# Nanobody side chains at the surface of a jacalin-type lectin domain

An exposed β-sheet poses a mixed chemical problem: aromatic and aliphatic side chains lie among charged ones, and a binder must cover the greasy patches without stranding polar groups away from water. The site here was such a surface, with adjoining loops, on a jacalin-type lectin domain-containing protein from the Leotiomyceta fungi.

Target sequence: MVKKGTAVGGNGGGPFELSHGNTPVEQVDVWYGSGSGAPVEKYTVLKGIRVRWAGGDLSRPAGSCPQGEQERILHTSFDFDRNGNDPLDWMDIYGSASRADSLRLVTRREKDYFEAGGIGGTKTAQHGEGRKLCGFYGRAGDDIDQLGAIFSD

Starting nanobody (VHH): EVQLVESGGRLVRTGGSLRLSCAASGFTRSPRAMGWFRQAPGKEREVVAAINRRGTIGWHADSVKGRFTISRDNAKNTVYLQMNSLKPEDTAVYYCAAKVNPRSHRFSYDYWGQGTQVTVSS

Backbone model:
């Protein structure tokens, strides 16, 4: 059964969904940096996201996912255990009514901690209720304007 | 006993650069994240940058993005803050901090250093 976390952010950009059936995410790539255009340019926000699913399939990019050296856009990634033995415990997405600023997550068994993005905004917990992380959805353009998590059994 | 010892703070001119160091000792296992915070006179302490155990940069304050870079050398148990294009408003005591409890609030850190003074003159 699929469960979507509550999306964070606003109605800018166009819709996207990164999912591959019930296949769990095994890697999350996140890009972040200065927001595009006023007034969001004063914030560090999520700019791009991409996932790789168990079995190796790579999602299309959402938002700006530049390759190579970028002075003002940082890229970071998180790998889950490839055997599925240490799935997501919890994830928070930070933002405002118009921005998705950052995310953080912890794994269940090893308590690996990952965080990426800006320091602004307020927290919305992504409630998977024991389900595995299977993707992300929201809205994107030059930035990730809205972001929520997708969970499945 | 856990200790975080900052060094490198000094007086520099506007536009100058500094590198702060934070030597960590006494941890039985690596902190989940380490960060730099700063406090100017009369102001609340604020996060500057954070880096997790794997060396991934997690947070940057909007006021320092593009100018400050956090890095980590796990072999030396040391975290650095490279500060470029310094401005008078960067004047503050800079603190190193370590997060061992990943469920704490994102800017709640468990261990703190004594601080190192950075002063940026006009």
């Amino acid at each position: 059964m699929v469960k979507k976390g509550t999306a964070v952010g606003g109605n800018g950009g166009g819709p996207f969904e990164l999912s591959h059936g019930n296949t769990p995410v095994e890697q999350v790539d996140v890009w972040y940096g200065s927001g595009s255009g006023a007034p969001v340019e004063k914030y560090t926000v999520l700019k791009g996201i991409r996932v790789r699913w168990a079995g190796g399939d790579l999602s299309r990019p959402a938002g700006s996912c530049p390759q190579g050296e970028q002075e003002r856009i940082l890229h970071t990634s998180f790998d889950f255990d490839r055997n599925g033995n240490d799935p997501l415990d919890w994830m928070d997405i930070y933002g405002s009514a118009s921005r998705a600023d950052s995310l953080r997550l912890v794994t269940r068994r090893e308590k690996d901690y990952f965080e990426a993005g800006g320091i602004g905004g307020t927290k919305t917990a992504q409630h998977g209720e024991g389900r595995k992380l299977c993707g992300f959805y929201g809205r994107a353009g030059d930035d990730i304007d809205q972001l929520g998590a997708i969970f499945s059994d | 006993e856990v200790q975080l010892v900052e060094s490198g703070g000094r007086l520099v001119r506007t536009g100058g650069s500094l590198r702060l160091s934070c030597a960590a000792s006494g941890f039985t296992r690596s902190p989940r994240a380490m960060g730099w915070f700063r406090q100017a006179p009369g102001k609340e302490r604020e996060v500057v940058a954070a880096i997790n155990r794997r060396g991934t940069i997690g947070w940057h304050a909007d006021s320092v993005k593009g100018r400050f870079t956090i890095s980590r050398d796990n072999a030396k148990n040391t975290v650095y803050l490279q500060m470029n294009s310094l401005k008078p408003e960067d004047t503050a005591v800079y603190y190193c901090a370590a997060k061992v409890n990943p469920r704490s609030h994102r800017f709640s850190y468990d261990y703190w250093g004594q601080g190192t003074q950075v002063t940026v003159s006009s």

Residues are numbered sequentially along each chain, not by an antibody scheme. Nothing was measured at the bench: all structures and outcomes were computed predictions. Each mutant was made from the running best and compared with it.

## 1. P102W

With P102W, in CDR3, predicted affinity decreased sharply. The proline had rested against target V106, whereas the tryptophan mutant could not be placed reliably. The loop may have needed proline's compact ring and restricted backbone.

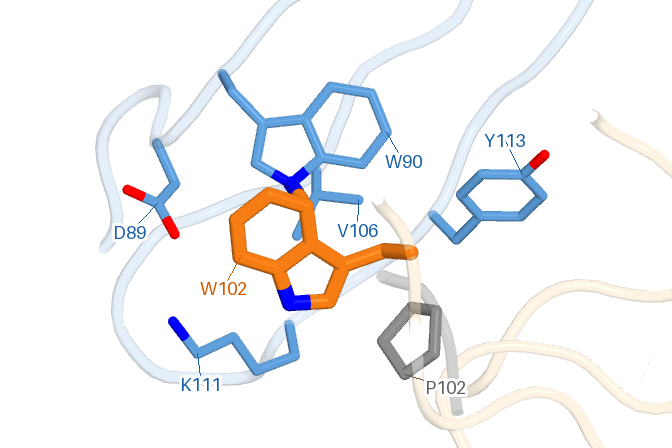
P102W near target W90, V106 and Y113, with the old side chain gray, the new one orange and target residues blue. These views use one predicted model apiece and draw its polar contacts as dashes; some don't hold up in repeat predictions, and the text doesn't count them.

## 2. P102V

P102V, at the same position, was predicted to bind far more weakly than the start. No trustworthy pose emerged to show whether valine reached target V106. Valine is nonpolar and close to proline in size, which suggests that the ring itself mattered.

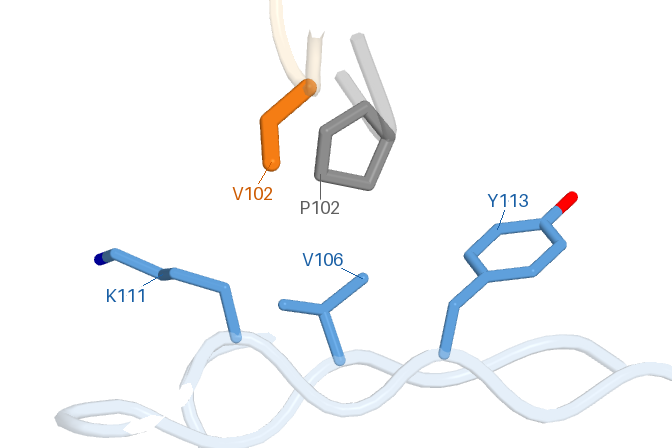
P102V laid onto the earlier design's pose, beside target V106, K111 and Y113.

## 3. R106I

The CDR3 mutation R106I made the modelled interaction much weaker. Arginine had lain against target Y94, R104 and I119 and hydrogen-bonded to the target backbone at I119, G120 and G121. The mutant's placement was uncertain, but isoleucine's inability to form side-chain hydrogen bonds is a plausible cause.

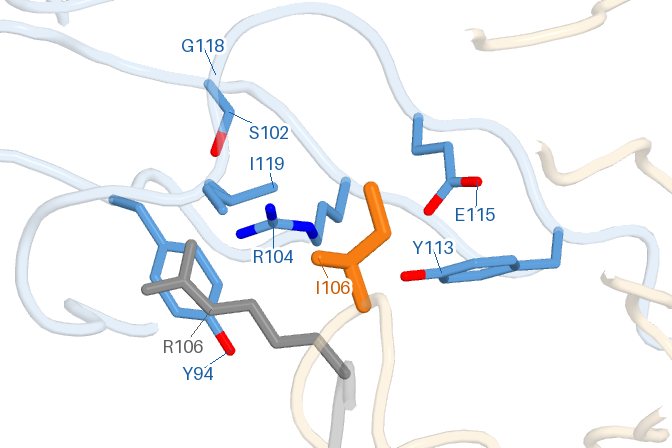
R106I among target Y94, R104 and I119.

## 4. R32V

R32V, in CDR1, greatly increased predicted affinity and became the running best. Valine kept arginine's packing against target Y113 but gave up its hydrogen bond to the backbone of target K111. Binder R106 also lost its bonds to target I119 and G120. The gain may have come from covering the tyrosine with a small nonpolar group while removing a positive charge near a lysine.

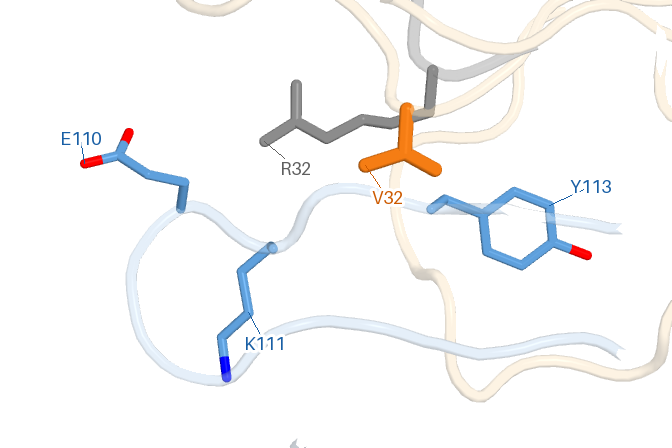
R32V beside target E110, K111 and Y113.

## 5. G58I

Adding G58I, in CDR2, strengthened the modelled interaction, and the mutation was carried forward. In the running best, glycine had only grazed target E115, A116 and G117. Isoleucine packed against target Y113 and E115, although binder A33 lost touch with that tyrosine. The new side chain probably covered surface that glycine had left open.

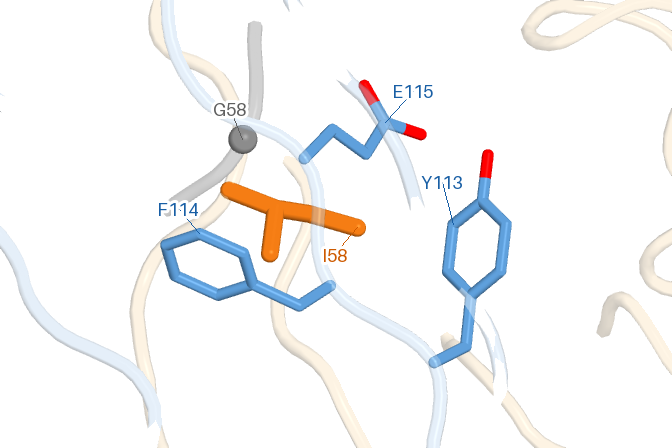
G58I with target Y113, F114 and E115.

## 6. R53S

The CDR2 mutant R53S was expected to be a much weaker binder. Arginine had formed a salt bridge with target D112 and a hydrogen bond to the backbone of target E110; serine scarcely reached the aspartate. New packing between binder I58 and target F114 apparently could not replace a long, positive side chain at this acidic spot.

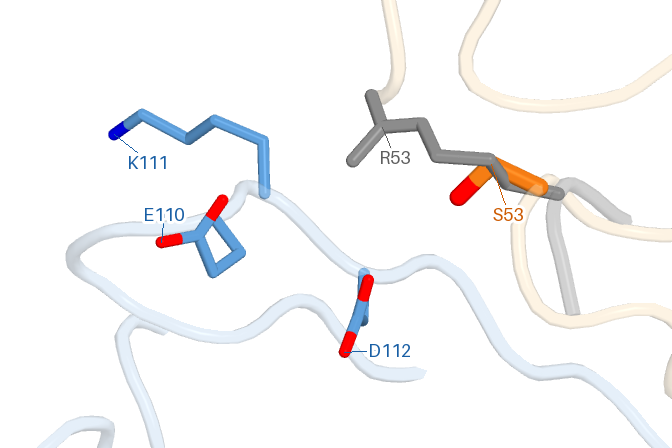
R53S near target E110, K111 and D112.

## 7. I57S

Predicted affinity increased with I57S, in CDR2, which joined R32V and G58I in the running best. Isoleucine had merely brushed target T76, while serine sat against target E115 and hydrogen-bonded to its backbone. A small hydroxyl-bearing residue plausibly suited the exposed backbone of this strand.

Nearby, binder N52 gained packing with target Y113, and binder T56 a backbone hydrogen bond to target T76. Binder I58 lost its packing against target Y113 and E115, so the benefit may reflect a resettling of the whole loop.

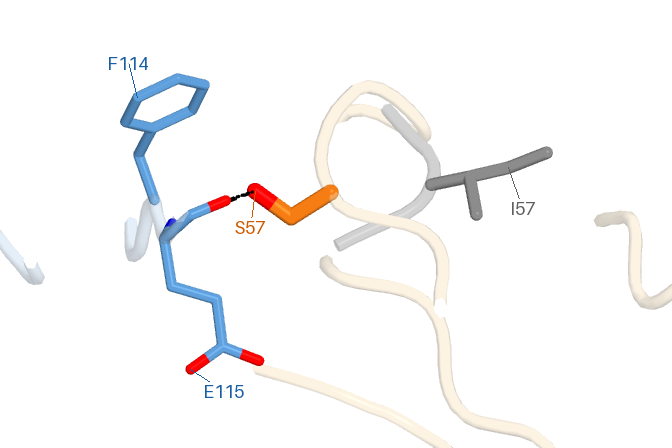
I57S alongside target F114 and E115.

## 8. R106S

R106S, in CDR3, caused a large drop in predicted affinity. By this stage, arginine hydrogen-bonded to target S102, formed a salt bridge with target E115 and leaned on target I119. Serine made only glancing contacts, perhaps because it was too short to reach a polar partner. The nanobody also moved, losing the salt bridge from binder R53 to target D112.

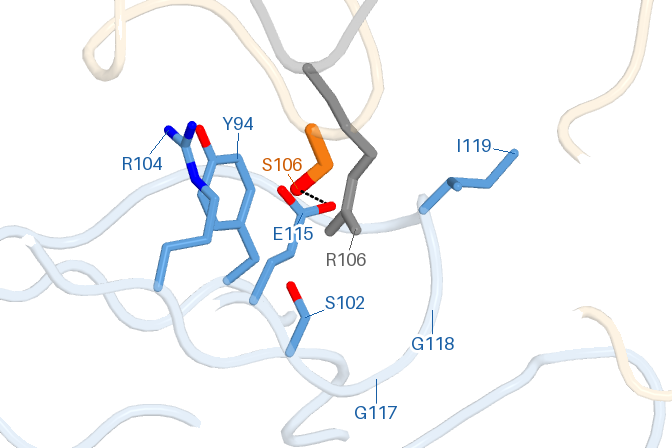
R106S amid target Y94, S102, E115 and I119.

## 9. R103K

R103K, also in CDR3, left predicted affinity essentially unchanged and was not kept. Both side chains lay against target W90. The long hydrocarbon stem and positive tip that they share presumably served equally well beside the indole ring.

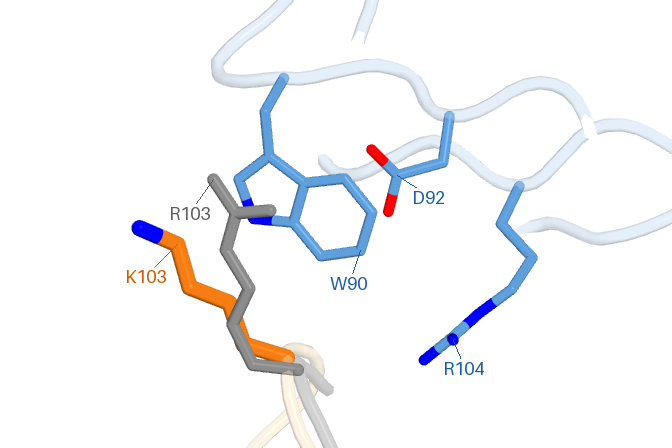
R103K next to target W90, D92 and R104.

## 10. T56Y

The modelled interaction became far weaker with T56Y, in CDR2. Threonine had contacted target F114 and made a backbone hydrogen bond to target T76. Tyrosine instead reached target F78 and the backbone of target D79. Its neighbours gained contacts, but binder R29 lost its bonds to the backbone of target R109 and E110, and binder N52 its packing with target Y113. Accommodating the ring seems to have disturbed more than it added.

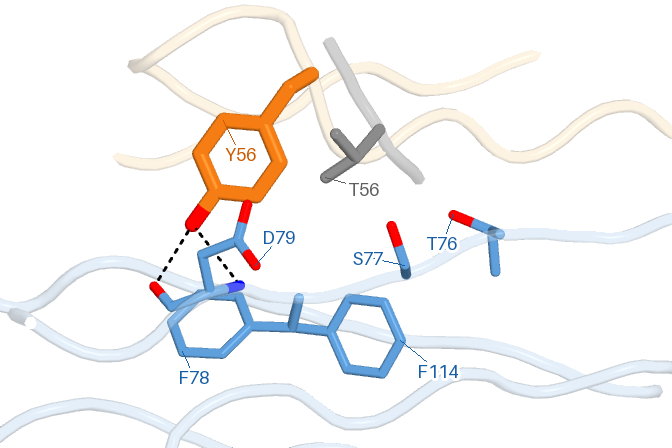
T56Y with target T76, F78, D79 and F114.

## 11. V32F

The CDR1 mutant V32F was predicted to bind much more weakly. Valine had packed against target Y113, and phenylalanine added target V106 and K111. However, the nanobody shifted, breaking the backbone bonds made by binder R29 and the salt bridge between binder R53 and target D112. The ring was probably too bulky, gaining local contact at the expense of the wider fit.

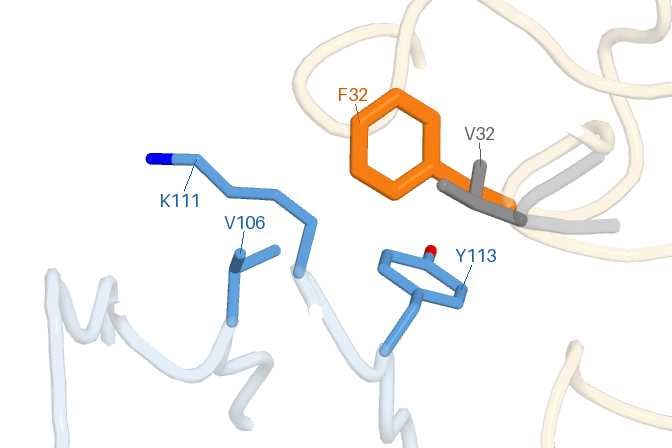
V32F among target V106, K111 and Y113.

## 12. F107Y

F107Y, in CDR3, decreased predicted affinity. Both rings rested on target I119, so the contacts did not explain the result. One possibility is that the added hydroxyl was partly shielded from water without finding a partner.

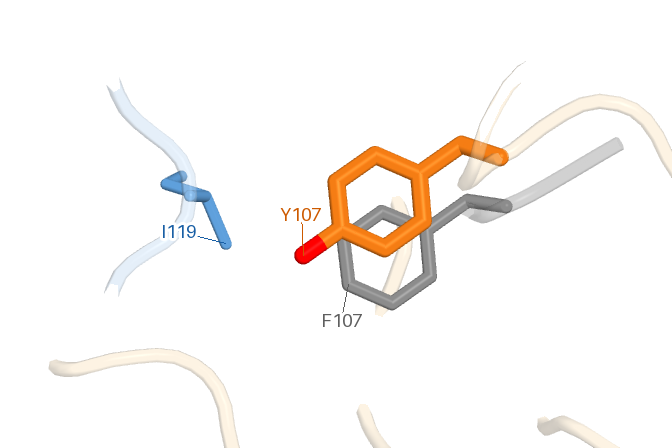
F107Y beside target I119.

## 13. T56K

With T56K, in CDR2, the modelled interaction was about as strong as before, and the running best kept threonine. Lysine preserved the backbone bond to target T76 and the packing against target F114, although binder R29 lost its bond to target E110. A flexible chain could apparently adapt where tyrosine's rigid ring could not.

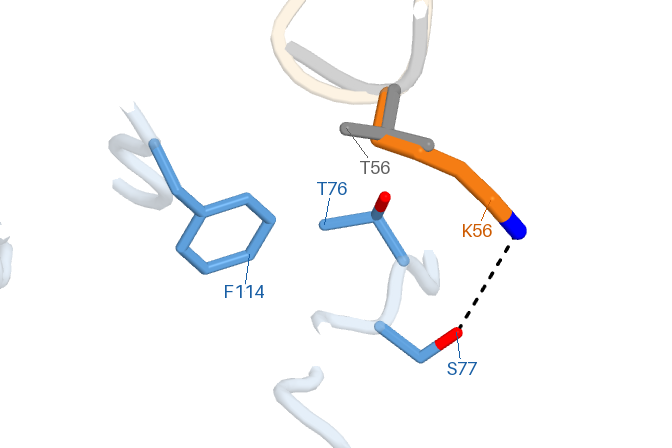
T56K near target T76, S77 and F114.

## 14. R106E

Reversing a CDR3 charge with R106E gave what was expected to be a far weaker binder. Arginine had engaged target S102, E115 and I119; the mutant had no dependable pose. Repulsion between the new glutamate and target E115 is a reasonable inference.

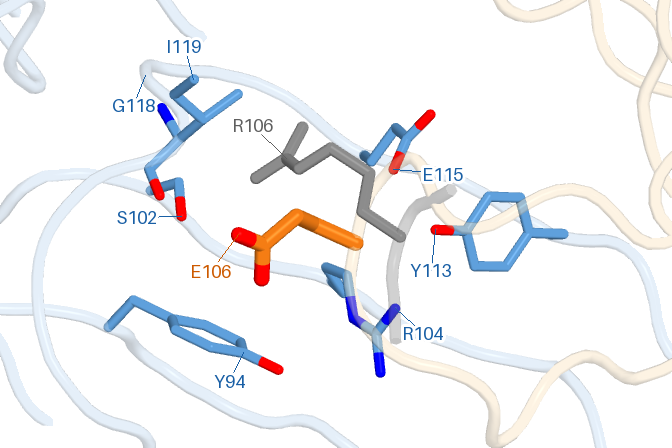
R106E with target S102, R104, E115 and I119.

## 15. R106N

R106N made little difference to predicted affinity, so arginine stayed. Asparagine lost the salt bridge with target E115 but still hydrogen-bonded to target S102, and it gained packing and a backbone bond with target Y94. The pose shifted, with binder S57 and I58 gaining contacts as binder R29 and N52 lost some. Positive charge was thus dispensable here, perhaps provided that the side chain could still bond to target S102.

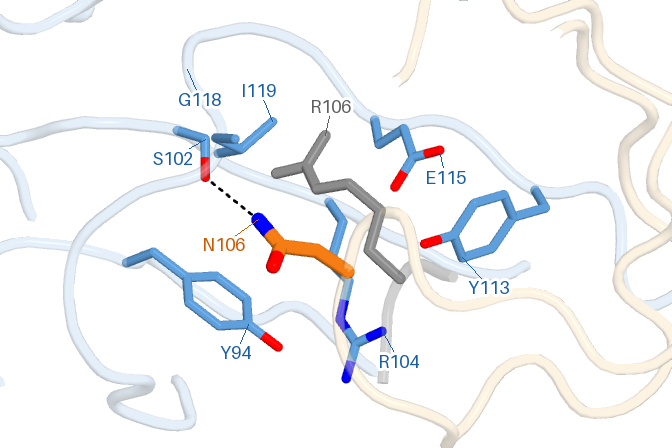
R106N among target Y94, S102, E115 and I119.

## The best design and what the target wants

The overall best carried R32V, I57S and G58I. It was predicted to bind far more tightly than the start, with a confidently modelled interface.

Final sequence: EVQLVESGGRLVRTGGSLRLSCAASGFTRSPVAMGWFRQAPGKEREVVAAINRRGTSIWHADSVKGRFTISRDNAKNTVYLQMNSLKPEDTAVYYCAAKVNPRSHRFSYDYWGQGTQVTVSS

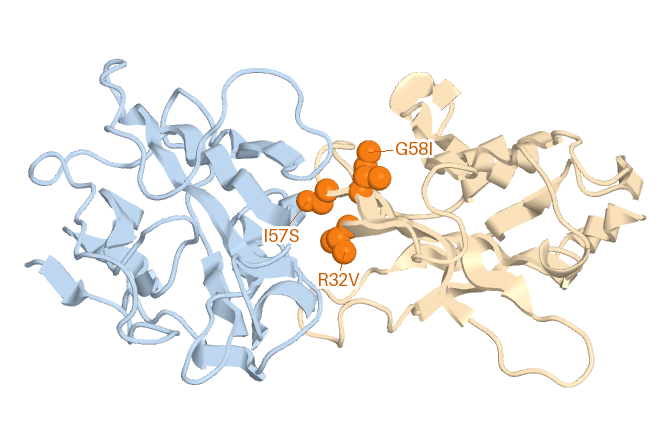
The whole final complex, with the target pale blue, the binder pale orange and the side chains that differ from the start as orange spheres.

In CDR1 and CDR2, the predictions favored a compact nonpolar residue at binder position 32 against target Y113, a long positive one at 53 facing target D112, and a small polar one at 57 beside the backbone of target E115. Binder position 56 accepted threonine or lysine against target F114. Isoleucine was preferred to glycine at 58, though its initial packing did not persist. Binder R29, N52, R54, W59 and S104 also made contacts but were never varied.

In CDR3, the predictions favored proline at 102 against target W90, V106 and Y113, arginine or lysine at 103 on target W90, arginine or asparagine at 106 bonding to target S102, and phenylalanine at 107 on target I119.

They disfavored replacing binder P102, putting aromatic bulk at 32 or 56, shortening 53 to serine, adding a hydroxyl at 107, and using isoleucine, serine or glutamate at 106.